Target, an HMA2 domain-containing protein from Streptomycetaceae: MPSLLAAAAGYRSVDLDVRPRSVIPGRQRWDVKLVVGRPQAAEVLAALLRRLPGITEAQASPITGGVLVRHDARVRAADVGGLVRKAVTAMVEG

Starting binder, a 90-residue minibinder: SLSEEEEEEVKEIVKKHKEYYEEMEELSDYPEFREDIEKLEDKFEEVNEILQLILYKGKDEKKNLKKLKEKLKEFEEKYEEVMKKIEEAQ

In silico complex, binder last:
């Protein structure tokens, strides 16, 4: 099993909803309901995002579901949403 | 670690924190106040991190509750300041 989080059956009935909250170039906030109440999932998501080239900061709150992403010019602002969604998918599938 | 009364205080702060988070969504409508909003968000994140220490890490709960109240007050003061500036600009 590639990820302990992917082994949890709860992801099948889960909110995979990823919504933009603030998409300012260089500093974006996204809402990821999946991590609410799941501190380990929030840590995994943030870690996955931090590994991406051009992502300079990533934080995820298991209290609000808010995900902060800071990025430099290597990442286009319009592409951040896709990166967040890919990271969520990778976290769920393991 | 935390008394029953202290646990209730934390629960109330979590409720307020989530309510503020939802209220803050409208701030994206006011890019002319970006610097103030970023400072407000930094204070919001400070409260968030202390809440995580108390709720999920179990670290120094009484000390962190004291700090939590201080940081929440700082956040609330900045929030009121930002909202007043926005209101006055309209």
């Amino acid at each position: 099993m590639p990820s302990l989080l992917a082994a949890a059956a709860g992801y099948r009935s889960v909110d995979l909803d990823v919504r933009p909250r603030s998409v300012i170039p260089g500093r974006q906030r996204w809402d990821v309901k999946l991590v609410v109440g799941r501190p380990q999932a929030a840590e995994v998501l943030a870690a996955l995002l931090r590994r991406l080239p051009g992502i300079t900061e990533a934080q995820a709150s298991p209290i609000t579901g808010g995900v902060l992403v800071r990025h430099d010019a290597r990442v286009r602002a319009a592409d951040v949403g896709g990166l967040v969604r890919k990271a969520v998918t990778a976290m769920v599938e393991g | 670690s935390l008394s029953e009364e202290e646990e209730e205080e934390v629960k109330e702060i979590v409720k307020k924190h989530k309510e503020y988070y939802e209220e803050m969504e409208e701030l994206s409508d006011y890019p002319e106040f970006r610097e103030d909003i970023e400072k407000l968000e930094d204070k919001f994140e400070e409260v968030n991190e202390i809440l995580q220490l108390i709720l999920y890490k179990g670290k120094d709960e009484k000390k962190n509750l004291k700090k939590l109240k201080e940081k929440l007050k700082e956040f609330e003061e900045k929030y009121e300041e930002v909202m007043k500036k926005i209101e006055e600009a309209q």

The site lies mostly on the target's strands, where R21, R27, R29 and R70 supply positive charge alongside I24, D31 and S61. Next to these are the loop residues P62, I63 and T64 and the helical P39. The binder meets this surface with its first two helices. Nothing here has been tested at the bench, and all structures and binding effects are computed.

The first candidate is D42E, in helix 2, where the aspartate forms a salt bridge with target R27. The edit is predicted to make the binder hold the target no differently. E42 keeps no steady contact, so this bridge seems dispensable, perhaps because binder E38 and E41 also pair with R27. The starting design remains the best design so far.

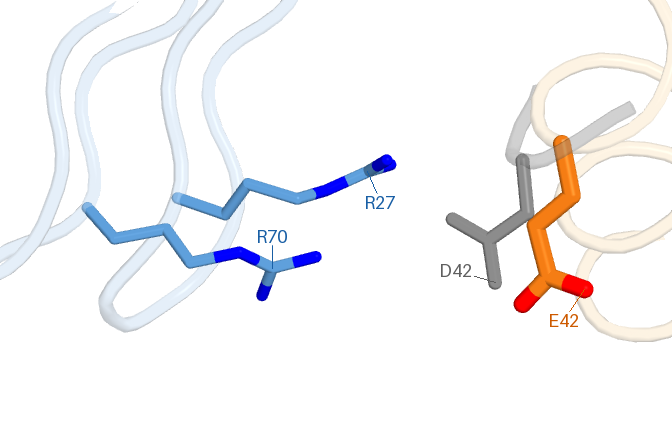
D42E near target R27 and R70, with the old side chain in gray, the new one in orange and target residues in blue. These views use one predicted model apiece and draw its polar contacts as dashes; a bond that most other predictions lack is treated as absent in the text.

Next come E41W and N48V, both in helix 2. E41 forms salt bridges with target R27 and R29, and N48 hydrogen-bonds to target S61. As a result of the pair, much predicted affinity is lost. W41 lies against target R21 and R29, and V48 against I63. Binder E25 gains a bridge to R21, while L55 loses contact with I63. Nonpolar contact is probably a poor substitute for the polar bonds given up, though the cost cannot be divided between the edits.

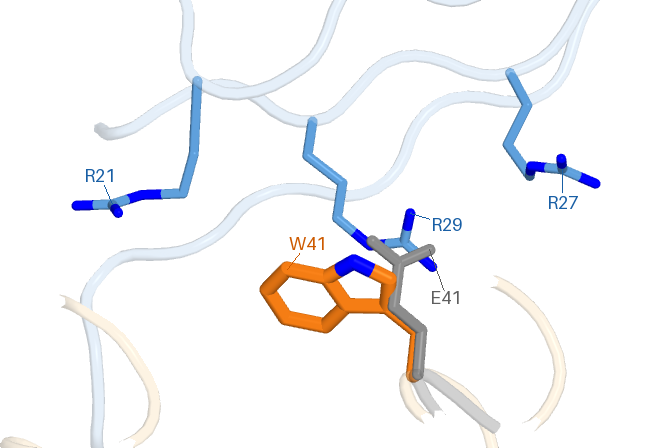
E41W with target R21, R27 and R29.

E25R and Y56F act at opposite ends of the interface. E25, in helix 1, rests against target R21, and Y56, in helix 2, covers target P39 and P62. The model reports severely impaired binding. F56 still covers both prolines. R25 finds a salt bridge with target D31 but also brings its positive charge close to R21. Repulsion is a plausible cause, although the missing tyrosine hydroxyl may contribute.

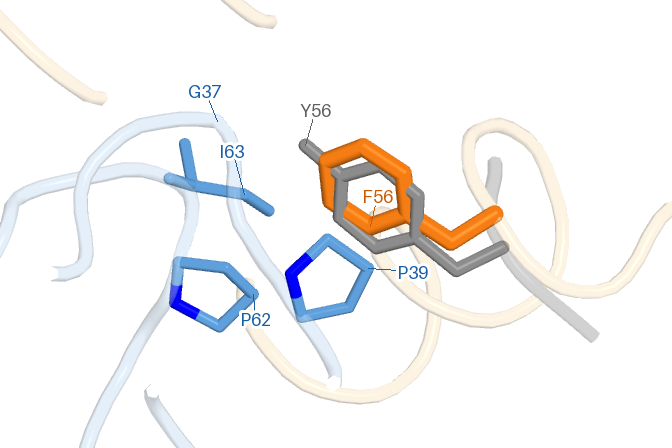
Y56F with target G37, P39, P62 and I63.

Another candidate combines N48Y with E49S. N48 makes the hydrogen bond to target S61, while E49 only grazes target Q59. With these edits, predicted binding goes down sharply. The model cannot place this binder reliably, so there are no new contacts to interpret. A tyrosine may be too bulky for the space beside S61, but that is inferred from chemistry alone.

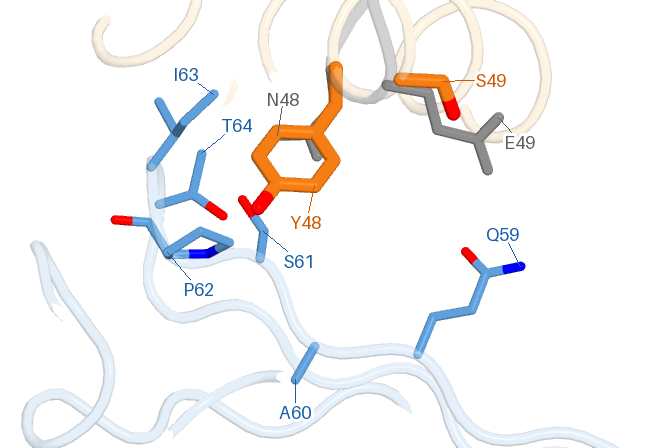
N48Y and E49S, overlaid on the earlier design's pose, with target Q59, S61, I63 and T64.

E38T and Q52L both alter helix 2. E38 lies along target R27 and forms a salt bridge with it, and Q52 sits against target P62 and I63. The edited binder is expected to bind worse. T38 hardly reaches R27, whereas L52 keeps both loop contacts. Losing reach at 38 could matter, as could losing the amide at 52, and the pair does not separate the two.

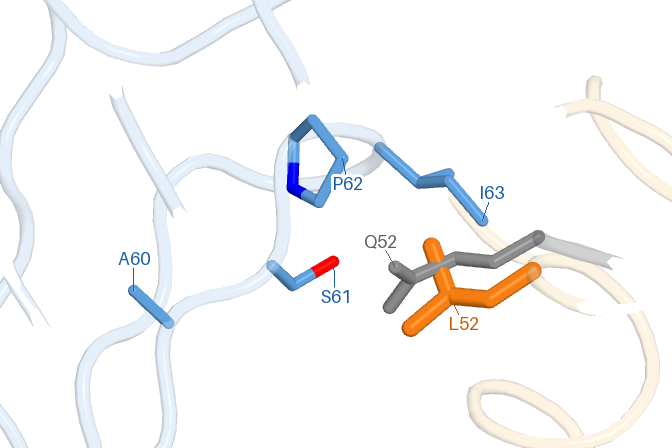
Q52L with target S61, P62 and I63.

Y21D and S28E are in helix 1. Binder Y21 hydrogen-bonds to target R21 and D31, including a backbone bond with R21, and nestles against both of them and T64. S28 only brushes R21. Computed affinity is lost as a result. D21 keeps the backbone bond and the T64 contact and forms a salt bridge with R21, but it no longer engages D31. E28 touches R21 and hydrogen-bonds to target S22. The new polar bonds apparently fail to replace what the ring and its hydroxyl provide.

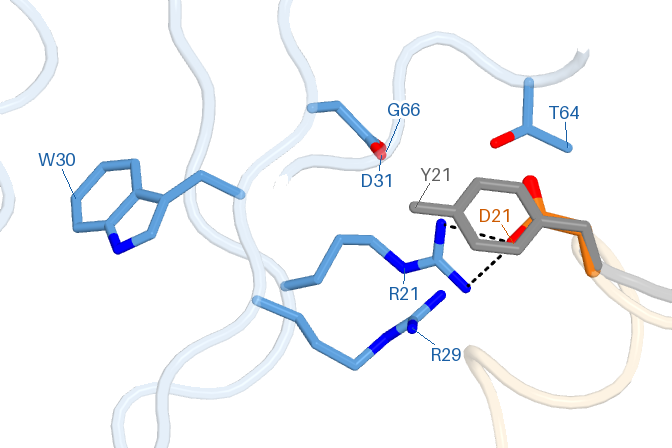
Y21D with target R21, R29, D31 and T64.

E25R is now paired with R34D. E25 lies against target R21, and R34, in helix 2, against target I24. The model's verdict is strongly impaired binding. R25 again puts like charge beside R21, and D34 has no lasting contact, although binder E38 picks up a bridge to target R70. Both candidates carrying E25R fare very badly, which points toward repulsion, but neither tests that edit alone.

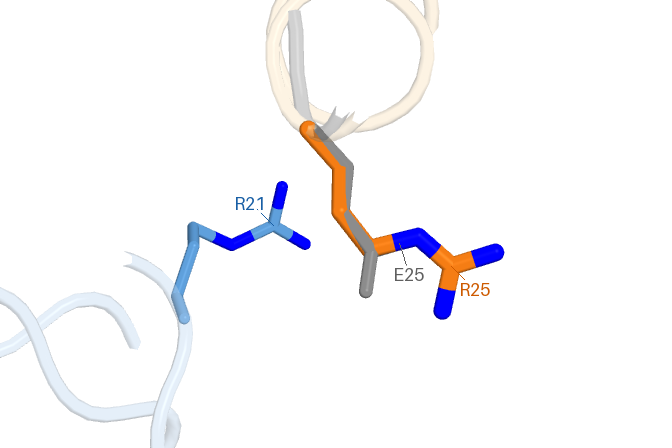
E25R beside target R21, with the old binder overlaid on the new pose.

Y21G, on its own, removes the side chain that sits among target R21, D31 and T64. Make this edit and predicted binding falls steeply. G21 retains only a faint contact with R21. Binder S28 now touches target S22, and R34 touches target P25 and hydrogen-bonds to its backbone, without making up the loss. This isolates the importance of the tyrosine, though glycine may also loosen the helix.

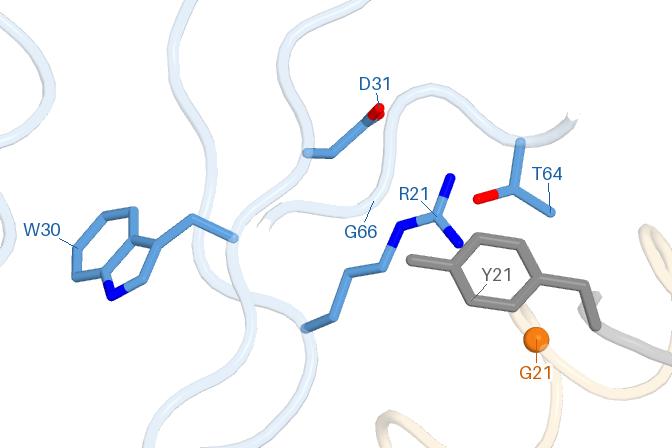
Y21G with target R21, D31, T64 and G66.

The next candidate joins R34M and Y56F. R34 contacts target I24, and Y56 contacts target P39 and P62. Together the edits are predicted to make the binder bind worse. M34 and F56 preserve those contacts, and binder E41 gains some packing against target R27, so the contacts do not explain the decline. Y56F has now appeared in two weaker candidates, each time with another edit.

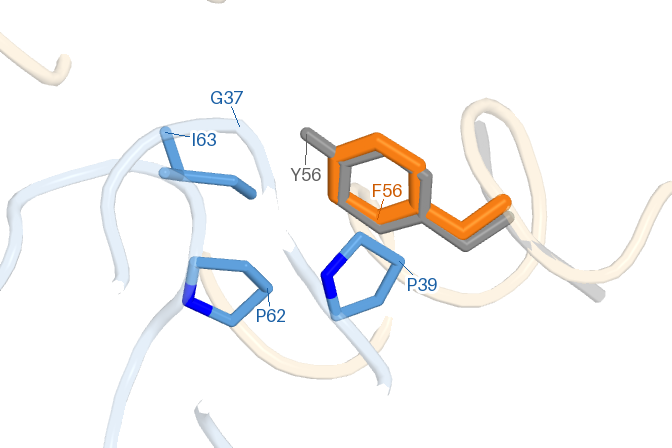
Y56F with target P39, P62 and I63.

V14M and H17M change the edge of the interface in helix 1. V14 just reaches target I63, and H17 just reaches I63 and T64. The result is a large loss of modelled affinity. M14 remains marginal, and M17 makes no steady contact. Elsewhere, binder K18 and L55 lose I63, and N48 trades its hydrogen bond to target S61 for contact with I63. The methionines seem to disturb how their neighbours sit on the loop.

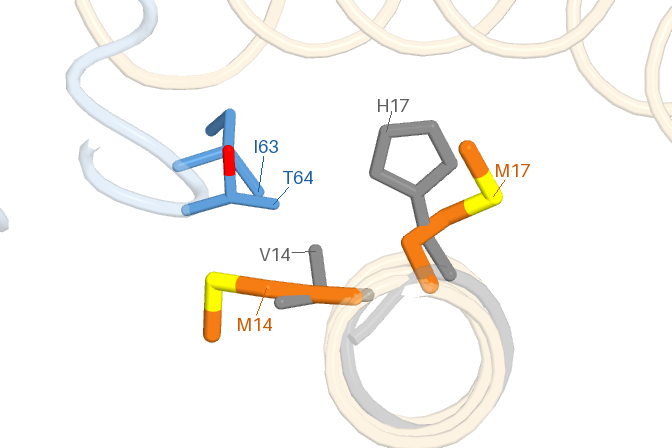
V14M and H17M with target I63 and T64.

N48D replaces the amide that hydrogen-bonds to target S61 with a carboxylate of nearly the same shape. The model predicts improved binding. D48 keeps the bond to S61, and no new contact appears. A charged acceptor may hold the serine hydroxyl more firmly, and added negative charge should suit an arginine-rich surface. A need for a small polar group here would also fit the valine and tyrosine candidates. N48D is carried forward as the best design so far.

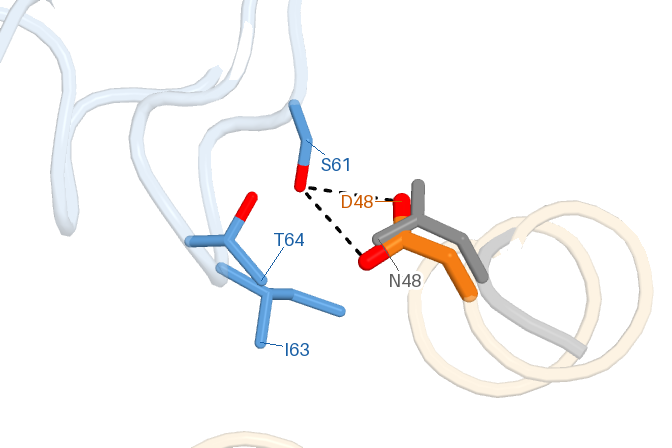
N48D with target S61, I63 and T64.

On this background come Y21I and S28A. Y21 has its hydrogen bonds to target R21 and D31 and its contact with T64, while S28 skims R21. With both edits in place, expected binding goes down. I21 still leans on R21 and T64 but loses the hydrogen bonds and all contact with D31. A28 touches target S22, and binder E38 loses its bridge to R27. Every replacement of Y21 gives up D31, suggesting that the tyrosine's reach and hydroxyl matter as well as its bulk.

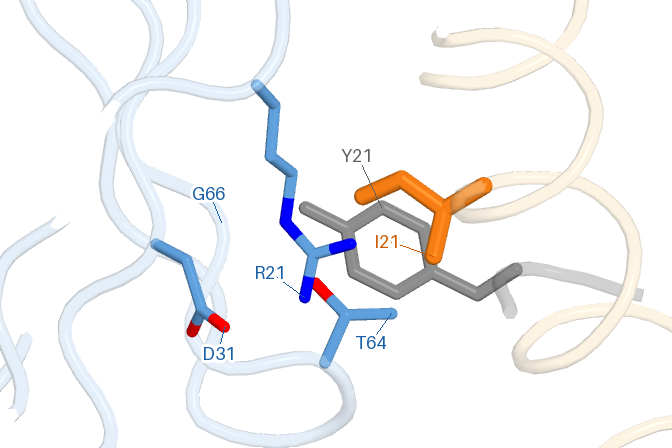
Y21I with target R21, D31, T64 and G66.

E49K reverses the charge of a helix 2 residue that only grazes target Q59. The binder is predicted to bind about as well as before. K49 is just as peripheral, which probably explains why its charge matters so little. The edit is not kept.

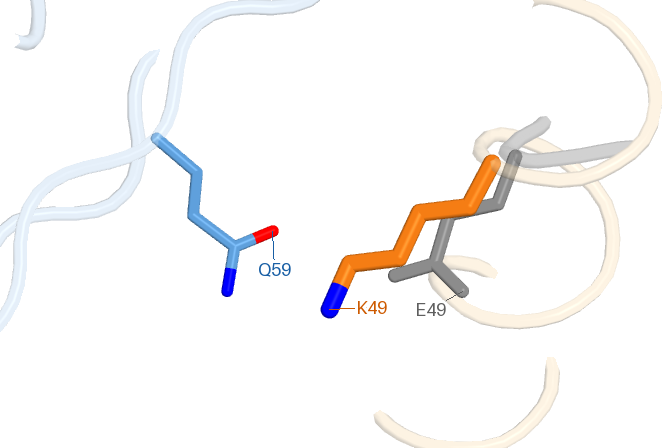
E49K beside target Q59.

E49D instead keeps the charge and shortens the side chain that brushes target Q59. Predicted affinity is neither gained nor lost. D49 has no steady contact with the target, so the light touch on Q59 appears to contribute little. E49 stays.

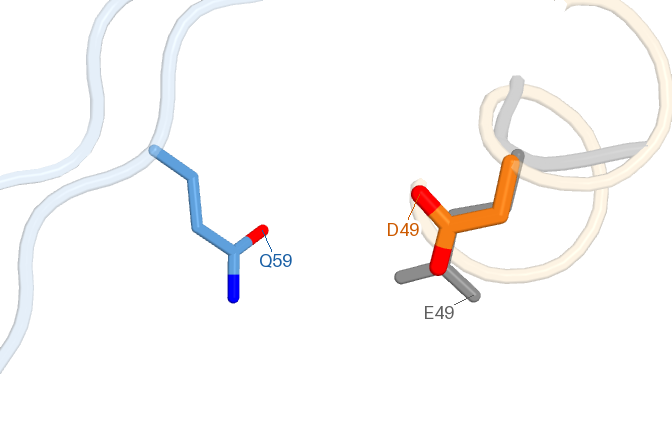
E49D beside target Q59.

E38L puts a hydrophobic residue in place of the glutamate that lies along target R27 and pairs with its charge. The model reports essentially unaltered binding. L38 rests against target I24 and R27, and packing against target R29 passes from binder E41 to Y21. Nonpolar contact may offset the lost bridge, something the shorter threonine tried earlier could hardly supply. The best design so far is unchanged.

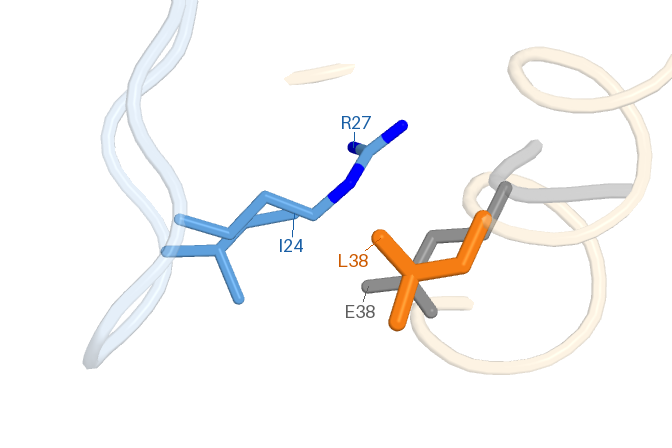
E38L with target I24 and R27.

R34N and E45D come together in helix 2. R34 lies against target I24, and E45 forms a salt bridge with target R29. If both edits are made, predicted binding goes up. N34 and D45 keep those same contacts. Binder D42 gains a bridge to target R70, and Y21 takes over from E41 in packing against R29. The shorter acid may seat the helix better among the arginines. Removing the positive charge at 34 could help too, but the weaker candidates with D34 and M34 also removed it, and neither edit can be credited alone. Both join N48D in the best design so far.

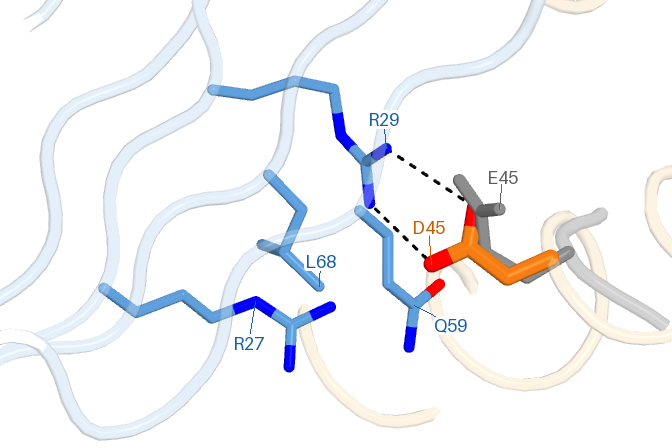
E45D with target R27, R29, Q59 and L68.

E49K is tried on this updated design, where E49 still makes only glancing contact with target Q59. The edit is expected to make no real difference to binding. K49 stays at the margin of Q59, consistent with a position that tolerates either charge. It is not carried forward.

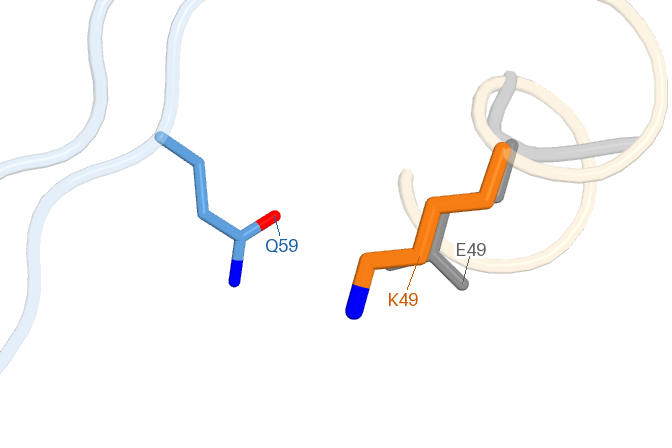
E49K with target Q59, on the updated design.

H17L is then combined with E49K. H17 lightly touches target I63 and T64, and E49 lightly touches target Q59. Computed affinity comes out about even. L17 brushes only I63, and K49 now hydrogen-bonds to Q59. That bond is probably too exposed to be worth much. Position 17 seems to accept leucine, so the earlier methionine result need not mean that histidine is required. Neither edit is kept.

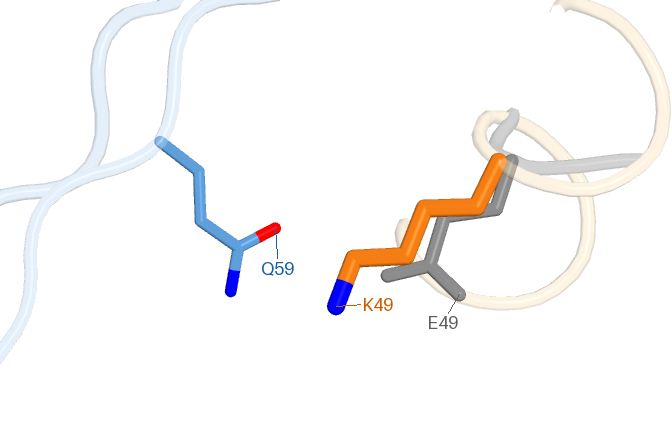
Close-up of E49K and target Q59.

F44H swaps the helix 2 phenyl ring that rests on target T64 for a smaller, more polar ring. The model again gives about the same binding. H44 makes only slight contact with T64, suggesting that close packing at this spot is not essential. F44 is retained.

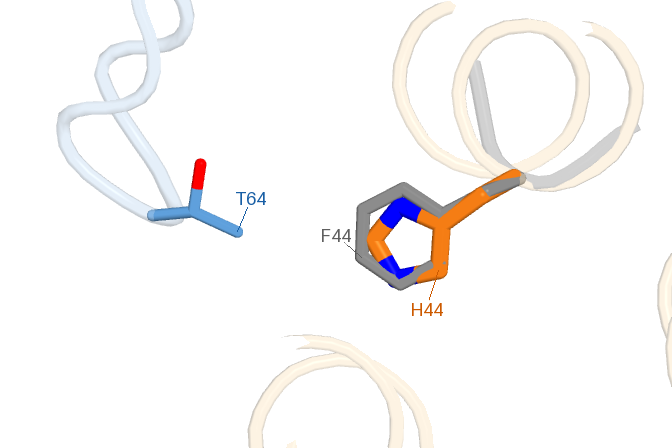
F44H beside target T64.

The overall best design carries R34N, E45D and N48D. It is predicted to bind better than the starting design, and its interface is modelled with confidence.

Final sequence: SLSEEEEEEVKEIVKKHKEYYEEMEELSDYPEFNEDIEKLEDKFDEVDEILQLILYKGKDEKKNLKKLKEKLKEFEEKYEEVMKKIEEAQ

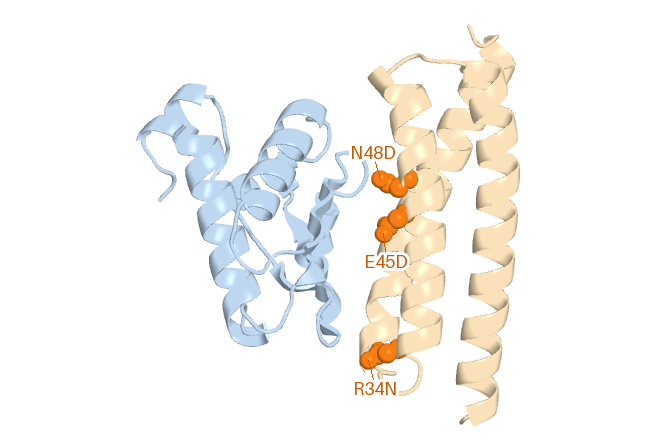
The final complex, with the target in pale blue, the binder in pale orange and the side chains that differ from the start as orange spheres.

For this target, the predictions favor an acidic helix 2 facing the arginines: binder E41 pairs with target R27 and R29, D42 with R27 and R70, and D45 with R29. In helix 1, E22 pairs with target R21. They favor tyrosine at binder position 21, where it lies against target R21, R29 and T64 and hydrogen-bonds to R21 and D31. At 48 they favor aspartate, a small charged acceptor for target S61. Binder K18, L51, Q52, L55 and Y56 together cover the patch formed by target P39, P62 and I63, and N34 and E38 cover I24. There is room for variation at 49, and for leucine at 17 or 38, glutamate at 42 or histidine at 44.

The clearest thing to avoid is stripping away the Y21 side chain. On the evidence of paired edits, the predictions also disfavor arginine at 25 beside target R21, tryptophan in place of E41, valine or tyrosine at 48, phenylalanine at 56, and methionines at 14 and 17 together.